The binder covered a broad, mostly β-strand surface of ribosome hibernation promoting factor from Clostridia, reaching from the sheet of the N-terminal domain across to the strands near the C-terminus.

Target sequence: MNITIIGRKCTPRENFKKRAEKKLAKIERFFGSDIDVKLTATVEKTSQTVEITIMHKGLIFRSQGKAVNLDDALDICVDALVRQIRKNKTRVAKRLREGNFDELIATPEVTETTEEAEELHFDVVRRKTIALKPQTLEDAILQMNLLGHKFFVFQNAESDEMEVVYAREDGGYGLIIPEFK

Starting minibinder: QFILDNPKAQIFPLDVTDNNGNQILELIIFPIKKDKDGKTVTYDIIIIFRDKDGKIKFEILKVEFKRQ

Folding the sequences together gives this model.
Amino acid sequence: MNITIIGRKCTPRENFKKRAEKKLAKIERFFGSDIDVKLTATVEKTSQTVEITIMHKGLIFRSQGKAVNLDDALDICVDALVRQIRKNKTRVAKRLREGNFDELIATPEVTETTEEAEELHFDVVRRKTIALKPQTLEDAILQMNLLGHKFFVFQNAESDEMEVVYAREDGGYGLIIPEFK
Amino acid sequence: QFILDNPKAQIFPLDVTDNNGNQILELIIFPIKKDKDGKTVTYDIIIIFRDKDGKIKFEILKVEFKRQ
């Protein structure tokens, strides 16, 4: 199990991290092999949120829990995730054999309505296609700022690859360079 | 809750709030796809964000370009 725990406006304590790892290890049993897990803990003024994304063999599971503290939010999030996995076990097994990426993206909601439609649907999804031309990082930053955007996808003229630049809250910029082989 | 079938998708957290109050949570970037000539490439990106009402929403962005 590869787990990444990220705090947004907080630093999750070791007790929380250990508790999260223990609960996620139980979920790994449903998959029968290593899973990639991302847990994001967000602390806000009136609530705390745990969001979990599991990636395994091209399947992505995501759930959210919200409560007054992170431990309760974690419990809610994990319970919802386990319920989702159990209710979709047969569909998951079929999709692992197929491996059709475009079909899975094009069907953002459950075609079977007998189980839990609201837990299996995507929210409203907008599809957009853009064509890139090579541009420098400096030009990409300028264009992002002129458009009032907080992130910007571009083809870097130096690398000839797709990169994403984003505006950090501290006034700097971050750069995402995806690596695929 | 959703199910996606892509074994090599990468997740990148962003900690940004746009001018409309949307909190951009993550980008899910899917592996490069090439056409038959190998020069036109396509990326699929899912943008996960929380709107002002606290609802989680997804946007799908398909990016195409020709390599130099």
């Amino acid at each position: 199990m590869n787990i990444t725990i990220i705090g947004r406006k907080c630093t999750p304590r070791e007790n929380f991290k250990k508790r999260a790892e223990k609960k996620l290890a139980k979920i790994e049993r449903f998959f029968g092999s290593d899973i990639d897990v991302k847990l994001t803990a967000t602390v806000e003024k009136t609530s705390q949120t745990v969001e979990i994304t599991i990636m395994h063999k091209g399947l992505i599971f995501r759930s959210q829990g919200k409560a007054v503290n992170l431990d309760d939010a974690l419990d809610i999030c994990v319970d919802a995730l386990v319920r989702q996995i159990r209710k979709n076990k047969t569909r998951v097994a079929k999709r692992l054999r197929e491996g059709n990426f475009d079909e899975l993206i094009a069907t953002p909601e459950v075609t079977e309505t007998t189980e839990e439609a609201e837990e299996l649907h995507f929210d409203v999804v907008r599809r957009k296609t853009i064509a890139l031309k090579p541009q420098t990082l400096e030009d990409a930053i300028l264009q992002m700022n002129l458009l009032g955007h907080k992130f910007f996808v571009f083809q870097n003229a130096e690398s000839d690859e797709m990169e994403v630049v984003y505006a950090r809250e501290d006034g700097g910029y971050g750069l995402i360079i995806p690596e695929f082989k | 809750q959703f199910i996606l079938d892509n074994p090599k998708a990468q997740i990148f957290p962003l900690d940004v709030t746009d001018n409309n109050g949307n909190q951009i949570l993550e980008l899910i970037i899917f592996p490069i796809k090439k056409d038959k000539d190998g020069k036109t490439v396509t990326y699929d990106i899912i943008i996960i964000f929380r709107d002002k009402d606290g609802k989680i929403k997804f946007e799908i962005l398909k990016v195409e370009f020709k390599r130099q």

All structures and binding effects described here were computed, and however plausible they look, none was measured.

## Mutant 1: F2M, I3H

In the binder's first strand, F2 lay against target R62 and F122, and I3 against target L59, F61 and N88. The F2M/I3H variant was predicted to bind about as strongly as the starting design, which remained the running best. The pose shifted, and neither new residue kept a steady contact, suggesting that the original packing contributed little.

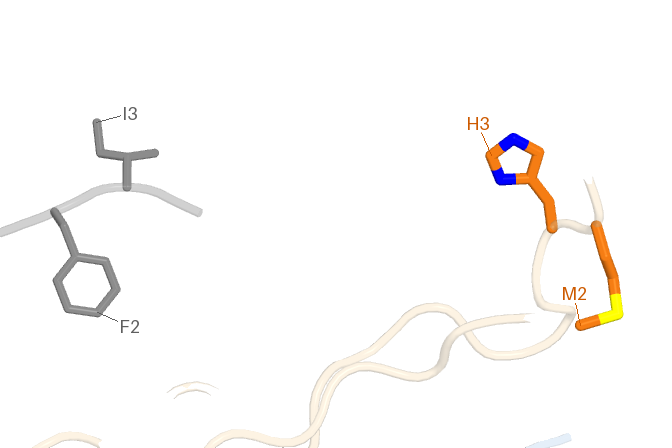
F2M and I3H, with the old binder laid onto the new pose: old side chains are gray, new ones orange, and target residues, otherwise blue, are too distant to be drawn. In every panel, a dashed line is a polar contact in that particular model; the description keeps to bonds found in a majority of the models.

## Mutant 2: D5N, L14I, I45P

Binder D5 made a backbone hydrogen bond with target G58 and touched L59 and L104. The binder's loop residue L14 packed against target F151 and Y166, and its fifth-strand I45 against V153 and M162. For the D5N/L14I/I45P variant, predicted affinity declined sharply, and the substitutions were dropped. No reliable pose emerged. Proline lacks an amide hydrogen and may have disrupted the strand, though no substitution was tested alone.

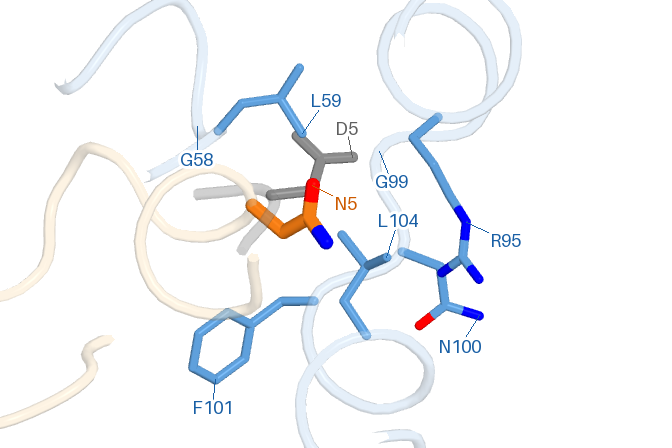
D5N, with the variant laid onto the earlier pose, near target G58, L59, R95 and L104.

## Mutant 3: F58Y, K62R

In the binder's sixth strand, F58 rested on target F122, while K62 paired with the backbone of target K128 and I130 and touched T129. As a result of F58Y and K62R, predicted affinity was gained, and this became the running best. Binder R62 kept the lysine's contacts. In a shifted pose, Y58 packed against target F122, D123 and V124 and formed backbone hydrogen bonds with D123 and V125. Longer strand pairing plausibly helped, but neither substitution could be credited separately.

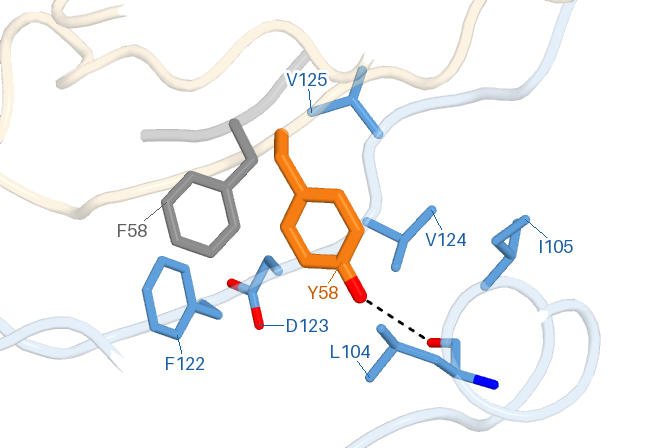
F58Y beside target F122, D123, V124 and V125.

## Mutant 4: R62E

Binder R62 sat over target T129, its backbone bonded to K128 and I130. Applied to the running best, R62E was predicted to disfavor binding strongly and was discarded. The glutamate kept the backbone bonds and even added a salt bridge to target R127 and a hydrogen bond to T129, so local contacts did not explain the result. The pose moved, however, and binder K34 and V41 left target F180 while V63 left M162, which may have outweighed the gains.

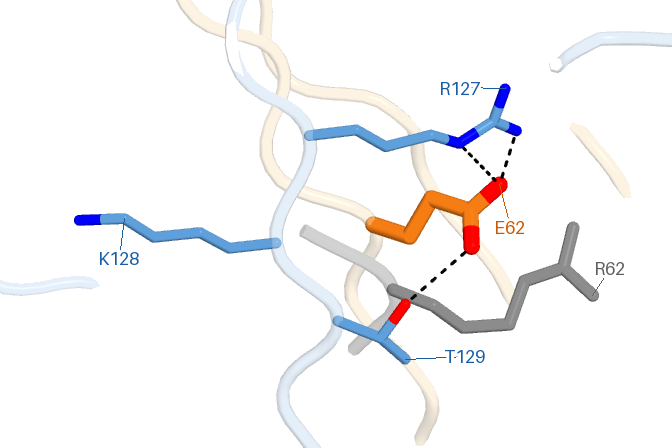
R62E beside target R127, K128 and T129.

## Mutant 5: L27K

L27, in the binder's fourth strand, packed against target F151 and V164. Against the target, the L27K variant was predicted to perform far worse than the running best and was rejected. The lysine found no stable partner, the pose changed, and binder L14 and I24 lost target F151. This nonpolar patch likely resisted a charged group that would have to shed water to enter.

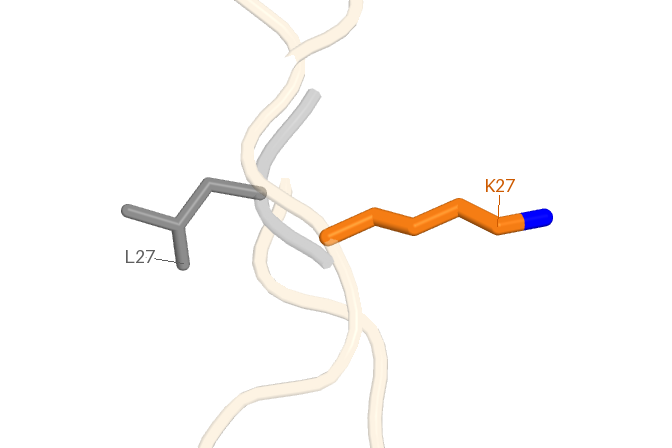
L27K, with the old binder laid onto the new pose and no target residue near enough to draw.

## Mutant 6: Q10V, Y43F, E59W

Binder Q10 touched target P178 and E179, hydrogen bonding to the latter's backbone. Binder Y43 lay on target M162 and F180, and binder E59 formed salt bridges with target R126 and K128. The Q10V/Y43F/E59W variant was predicted to bind less strongly and was not kept. In an altered pose, F43 retained the packing, V10 lost contact, and W59 merely leaned on target R126. The missing polar interactions were a plausible cost.

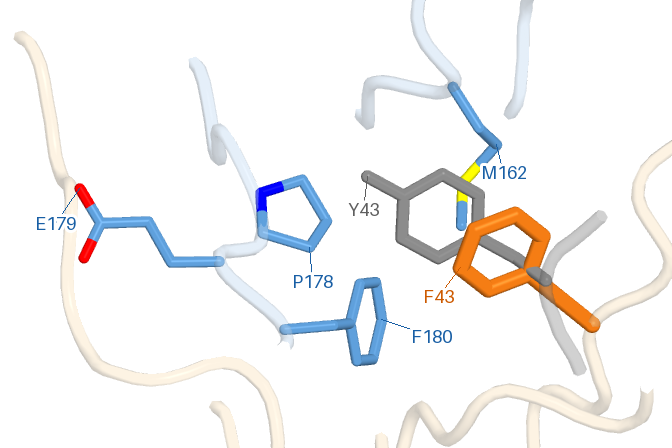
Y43F among target M162, P178, E179 and F180.

## Mutant 7: I48P

I48, in the binder's fifth strand, only grazed target I60 and F122. For the I48P variant, predicted affinity improved, making it the running best. The proline packed against target R62, and as the pose adjusted, binder I60 reached target V124. Proline usually suits strands poorly; here its constrained backbone may have seated the binder more favorably.

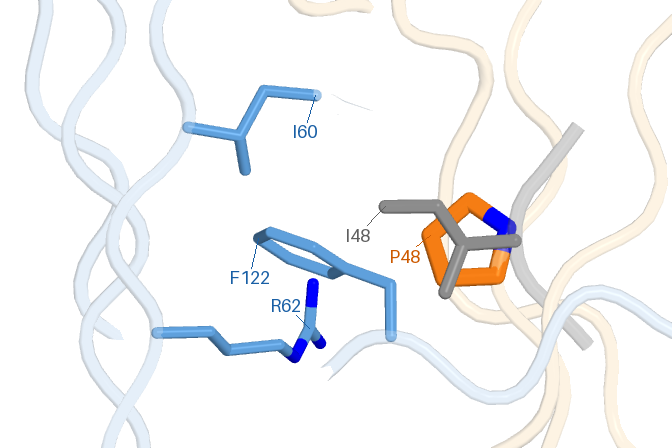
I48P near target I60, R62 and F122.

## Mutant 8: D44N, F65L

Binder D44 had no lasting target contact, whereas sixth-strand F65 nestled among target L132, Q155, E161 and M162. As a result of D44N and F65L, predicted affinity was lost, and the running best stood. N44 also stayed clear of the target, and L65 no longer reached E161. Leucine may have filled this site less well than the ring, although an effect of D44N could not be excluded.

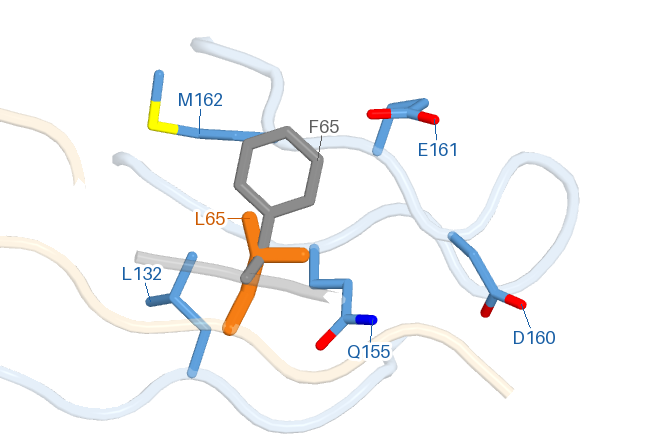
F65L among target L132, Q155, D160, E161 and M162.

## Mutant 9: L4F, K57F, I60S

Binder L4 had no steady partner, and K57 touched target D123 and V125. Binder I60 packed against target V124 and R127, with backbone bonds to R126 and K128. Applied to the running best, L4F/K57F/I60S was predicted to be roughly binding-neutral and was not adopted. The pose shifted: F4 reached target F122, F57 kept only V125, and S60 lost V124 but preserved the strand pairing. Gains and losses may have balanced.

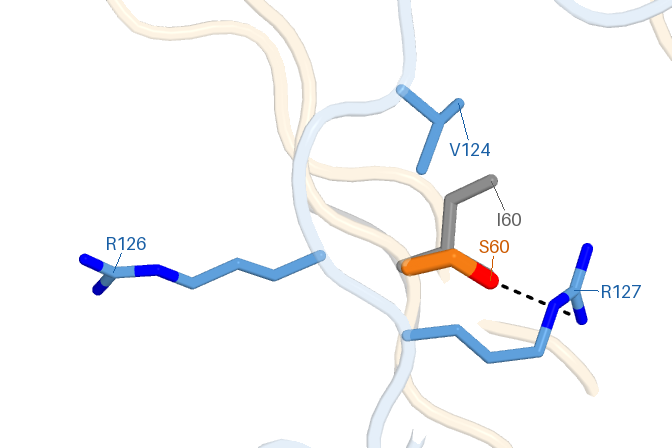
I60S, with the old binder laid onto the new pose, near target V124, R126 and R127.

## Mutant 10: L14Y, L25R

Both leucines sat in binder loops, L14 against target Y166 and L25 brushing target R8, K38, E51 and R62. Against the target, the L14Y/L25R variant was predicted to perform far worse than the running best and was set aside. Y14 added packing on target F151 and a hydrogen bond to the K150 backbone, while R25 made no steady contact. Binder I24 lost target F151, and L27 lost V164. Tyrosine may have crowded these neighbors, or the largely basic surroundings may have repelled arginine.

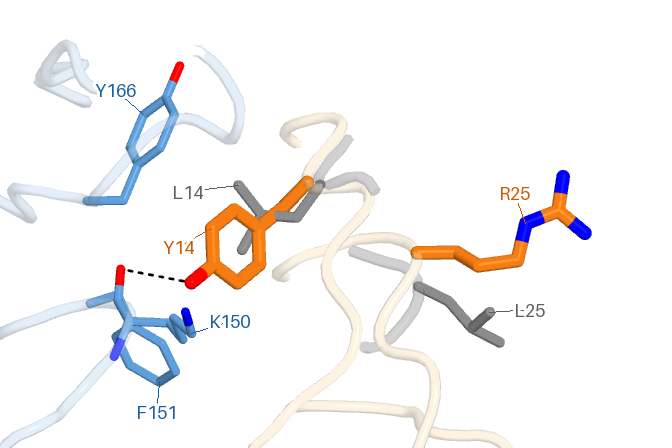
L14Y and L25R, with the old binder laid onto the new pose, and target K150, F151 and Y166.

## Mutant 11: I60H, K66N

Binder I60 lay against target V124 and R127 within the paired strand, and the backbone of binder K66 bonded to target Q155. The I60H/K66N variant was expected to bind less strongly and was dropped. The backbone bonds survived a change of pose, but H60 lost target V124. Since the serine-containing mutant had lost that contact with no net penalty, this alone was an unconvincing explanation, and the cause remained unclear.

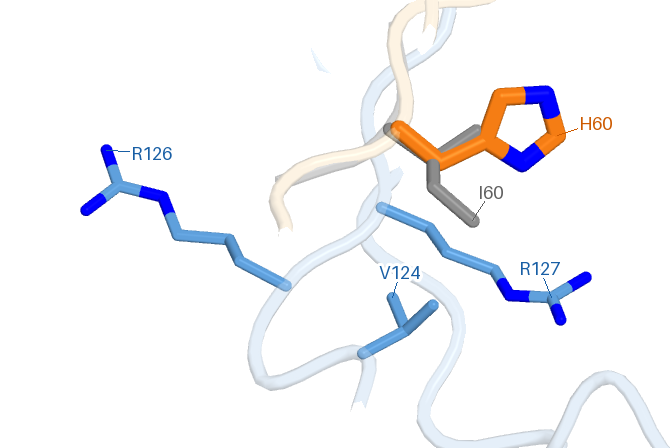
I60H, with the old binder laid onto the new pose, near target V124, R126 and R127.

## Mutant 12: T17V

Binder T17, in a loop, made only glancing contact with target K150 and E169. For the T17V variant, predicted affinity held steady, and the running best was unchanged. The similarly shaped valine just skimmed target R8 and K150, suggesting that the threonine hydroxyl mattered little.

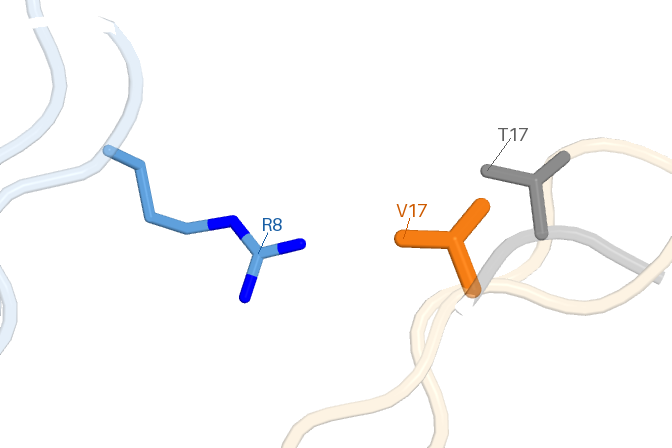
T17V near target R8.

## Mutant 13: E26P

E26, in the binder's fourth strand, formed salt bridges with target K38 and R62. As a result of E26P, predicted affinity was lost, so the glutamate stayed. Proline made no steady contact, and in the shifted pose binder I24, L27 and I29 lost target F151, V164 and M162, respectively. Both the missing charge and a distorted strand could have contributed.

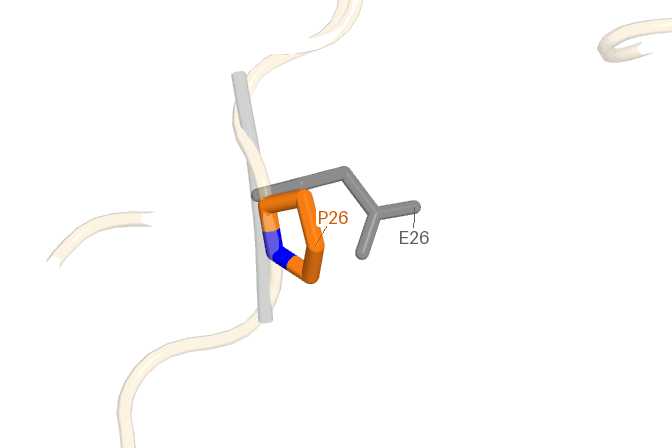
E26P, with the old binder laid onto the new pose and no target residue near enough to draw.

## Mutant 14: L25I, F30L, Y58H

Binder L25 lightly touched target R8, K38, E51 and R62, and F30 packed against target M55 and I60. Binder Y58 covered target F122 through V124, with backbone bonds to D123 and V125. Applied to the running best, L25I/F30L/Y58H was predicted to be about binding-neutral and was not carried forward. I25 and L30 had no steady contacts, so the F30 packing appeared dispensable. H58 kept both the strand pairing and contact with target F122 and V124.

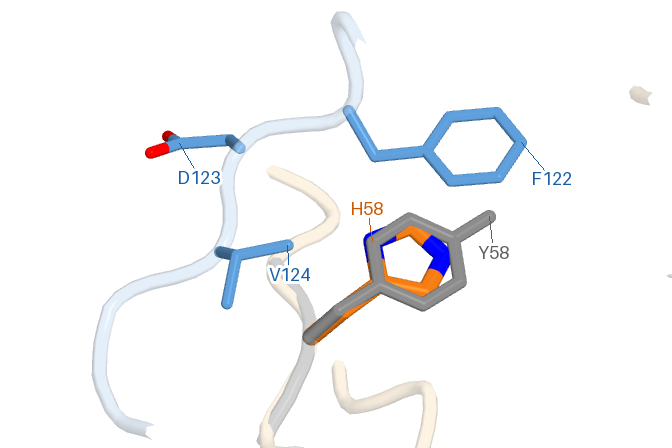
Y58H, with the old binder laid onto the new pose, beside target F122, D123 and V124.

## Mutant 15: Y58R

The ring of binder Y58 lay along target F122, D123 and V124. Against the target, the Y58R variant was predicted to perform on par with the running best, and tyrosine was retained. Arginine packed only against V124 but kept the backbone bonds to D123 and V125. Together with the histidine result, this suggested that strand pairing mattered more here than an aromatic ring.

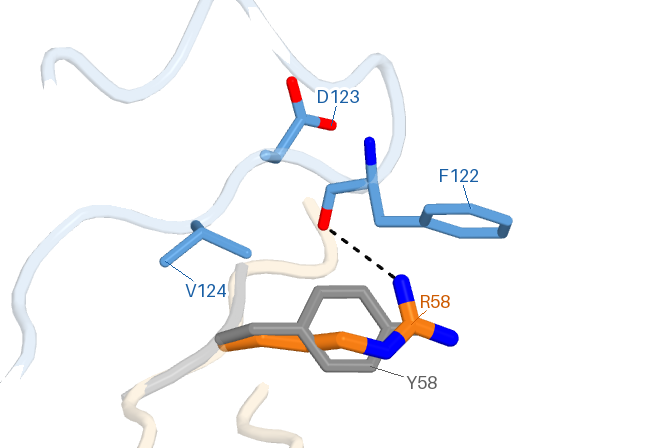
Y58R, with the old binder laid onto the new pose, beside target F122, D123 and V124.

## Mutant 16: F12L, E64K

F12, in the binder's second strand, packed against target I176 and P178, while binder E64 paired with the backbone of target I130 and L132. The F12L/E64K variant was predicted to bind much less strongly and was rejected. L12 reached only I176, K64 kept the pairing and touched target T129, and binder I29 lost target M162. Thinner hydrophobic packing or the charge reversal could have been responsible.

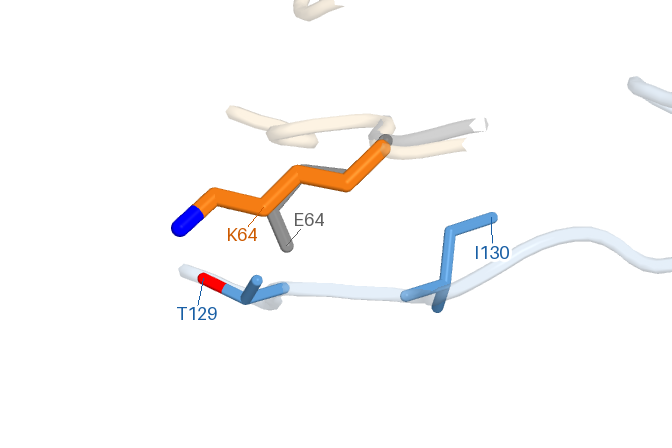
E64K beside target T129 and I130.

## Mutant 17: D5L, N19P, I29V

Binder D5 by now had no steady contact. The binder's loop residue N19 hydrogen bonded to the backbone of target G148, and its fourth-strand I29 packed against target M162 and P178. For the D5L/N19P/I29V variant, predicted affinity improved, and it became the running best. L5 packed against target G58 and I60, its backbone bonding to G58 and R95, while binder Q1 gained hydrogen bonds to target R62. P19 scarcely touched G148, and V29 kept only P178. A better-anchored first strand was the likeliest explanation, though D5L was not tested alone.

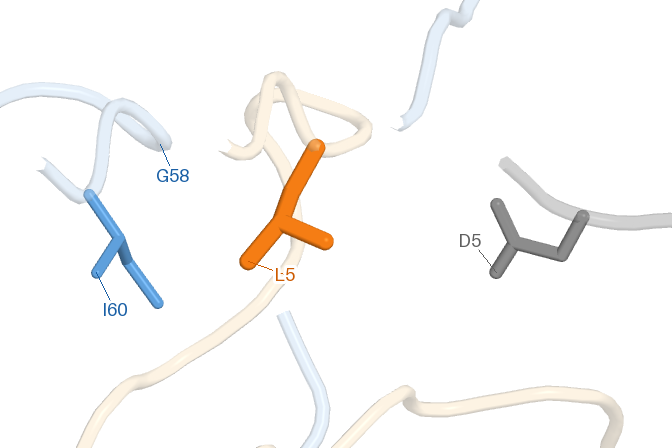
D5L, with the old binder laid onto the new pose, beside target G58 and I60.

## The final design and what the target favored

Mutant 17 was the overall best, combining D5L, N19P, I29V, I48P, F58Y and K62R. It was predicted to bind far better than the starting design, with a confidently modelled interface.

Final sequence: QFILLNPKAQIFPLDVTDPNGNQILELIVFPIKKDKDGKTVTYDIIIPFRDKDGKIKYEILRVEFKRQ

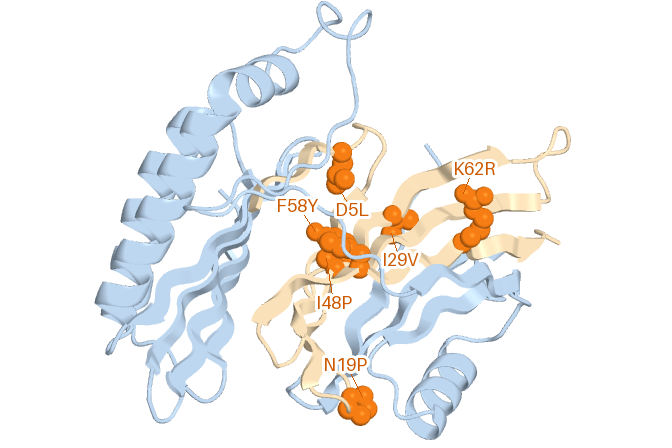
The final complex, with the target pale blue, the binder pale orange and the side chains that differ from the start as orange spheres.

The predictions favored backbone pairing between binder positions 58 to 64 and target D123 through L132, with the binder's first strand anchored along target G58 to R62. Position 58 accepted tyrosine, histidine or arginine, and position 17 tolerated threonine or valine.

Nonpolar side chains carried much of the remaining interface. The clearest case was binder L27 on target F151 and V164. Mutants with several substitutions gave less direct support to binder F12 on target I176 and P178, I45 on V153 and M162, F65 near L132 and M162, and L5 on I60. Acidic binder residues at 26 and 59 complemented target R62 and the R126/K128 pair, respectively, and position 48 favored proline over isoleucine.

The predictions argued against lysine at binder position 27, proline at 26 and possibly 45, and glutamate at 62, where lysine and arginine both served. An added salt bridge or hydrogen bond was no guarantee of better predicted binding when hydrophobic packing elsewhere came loose.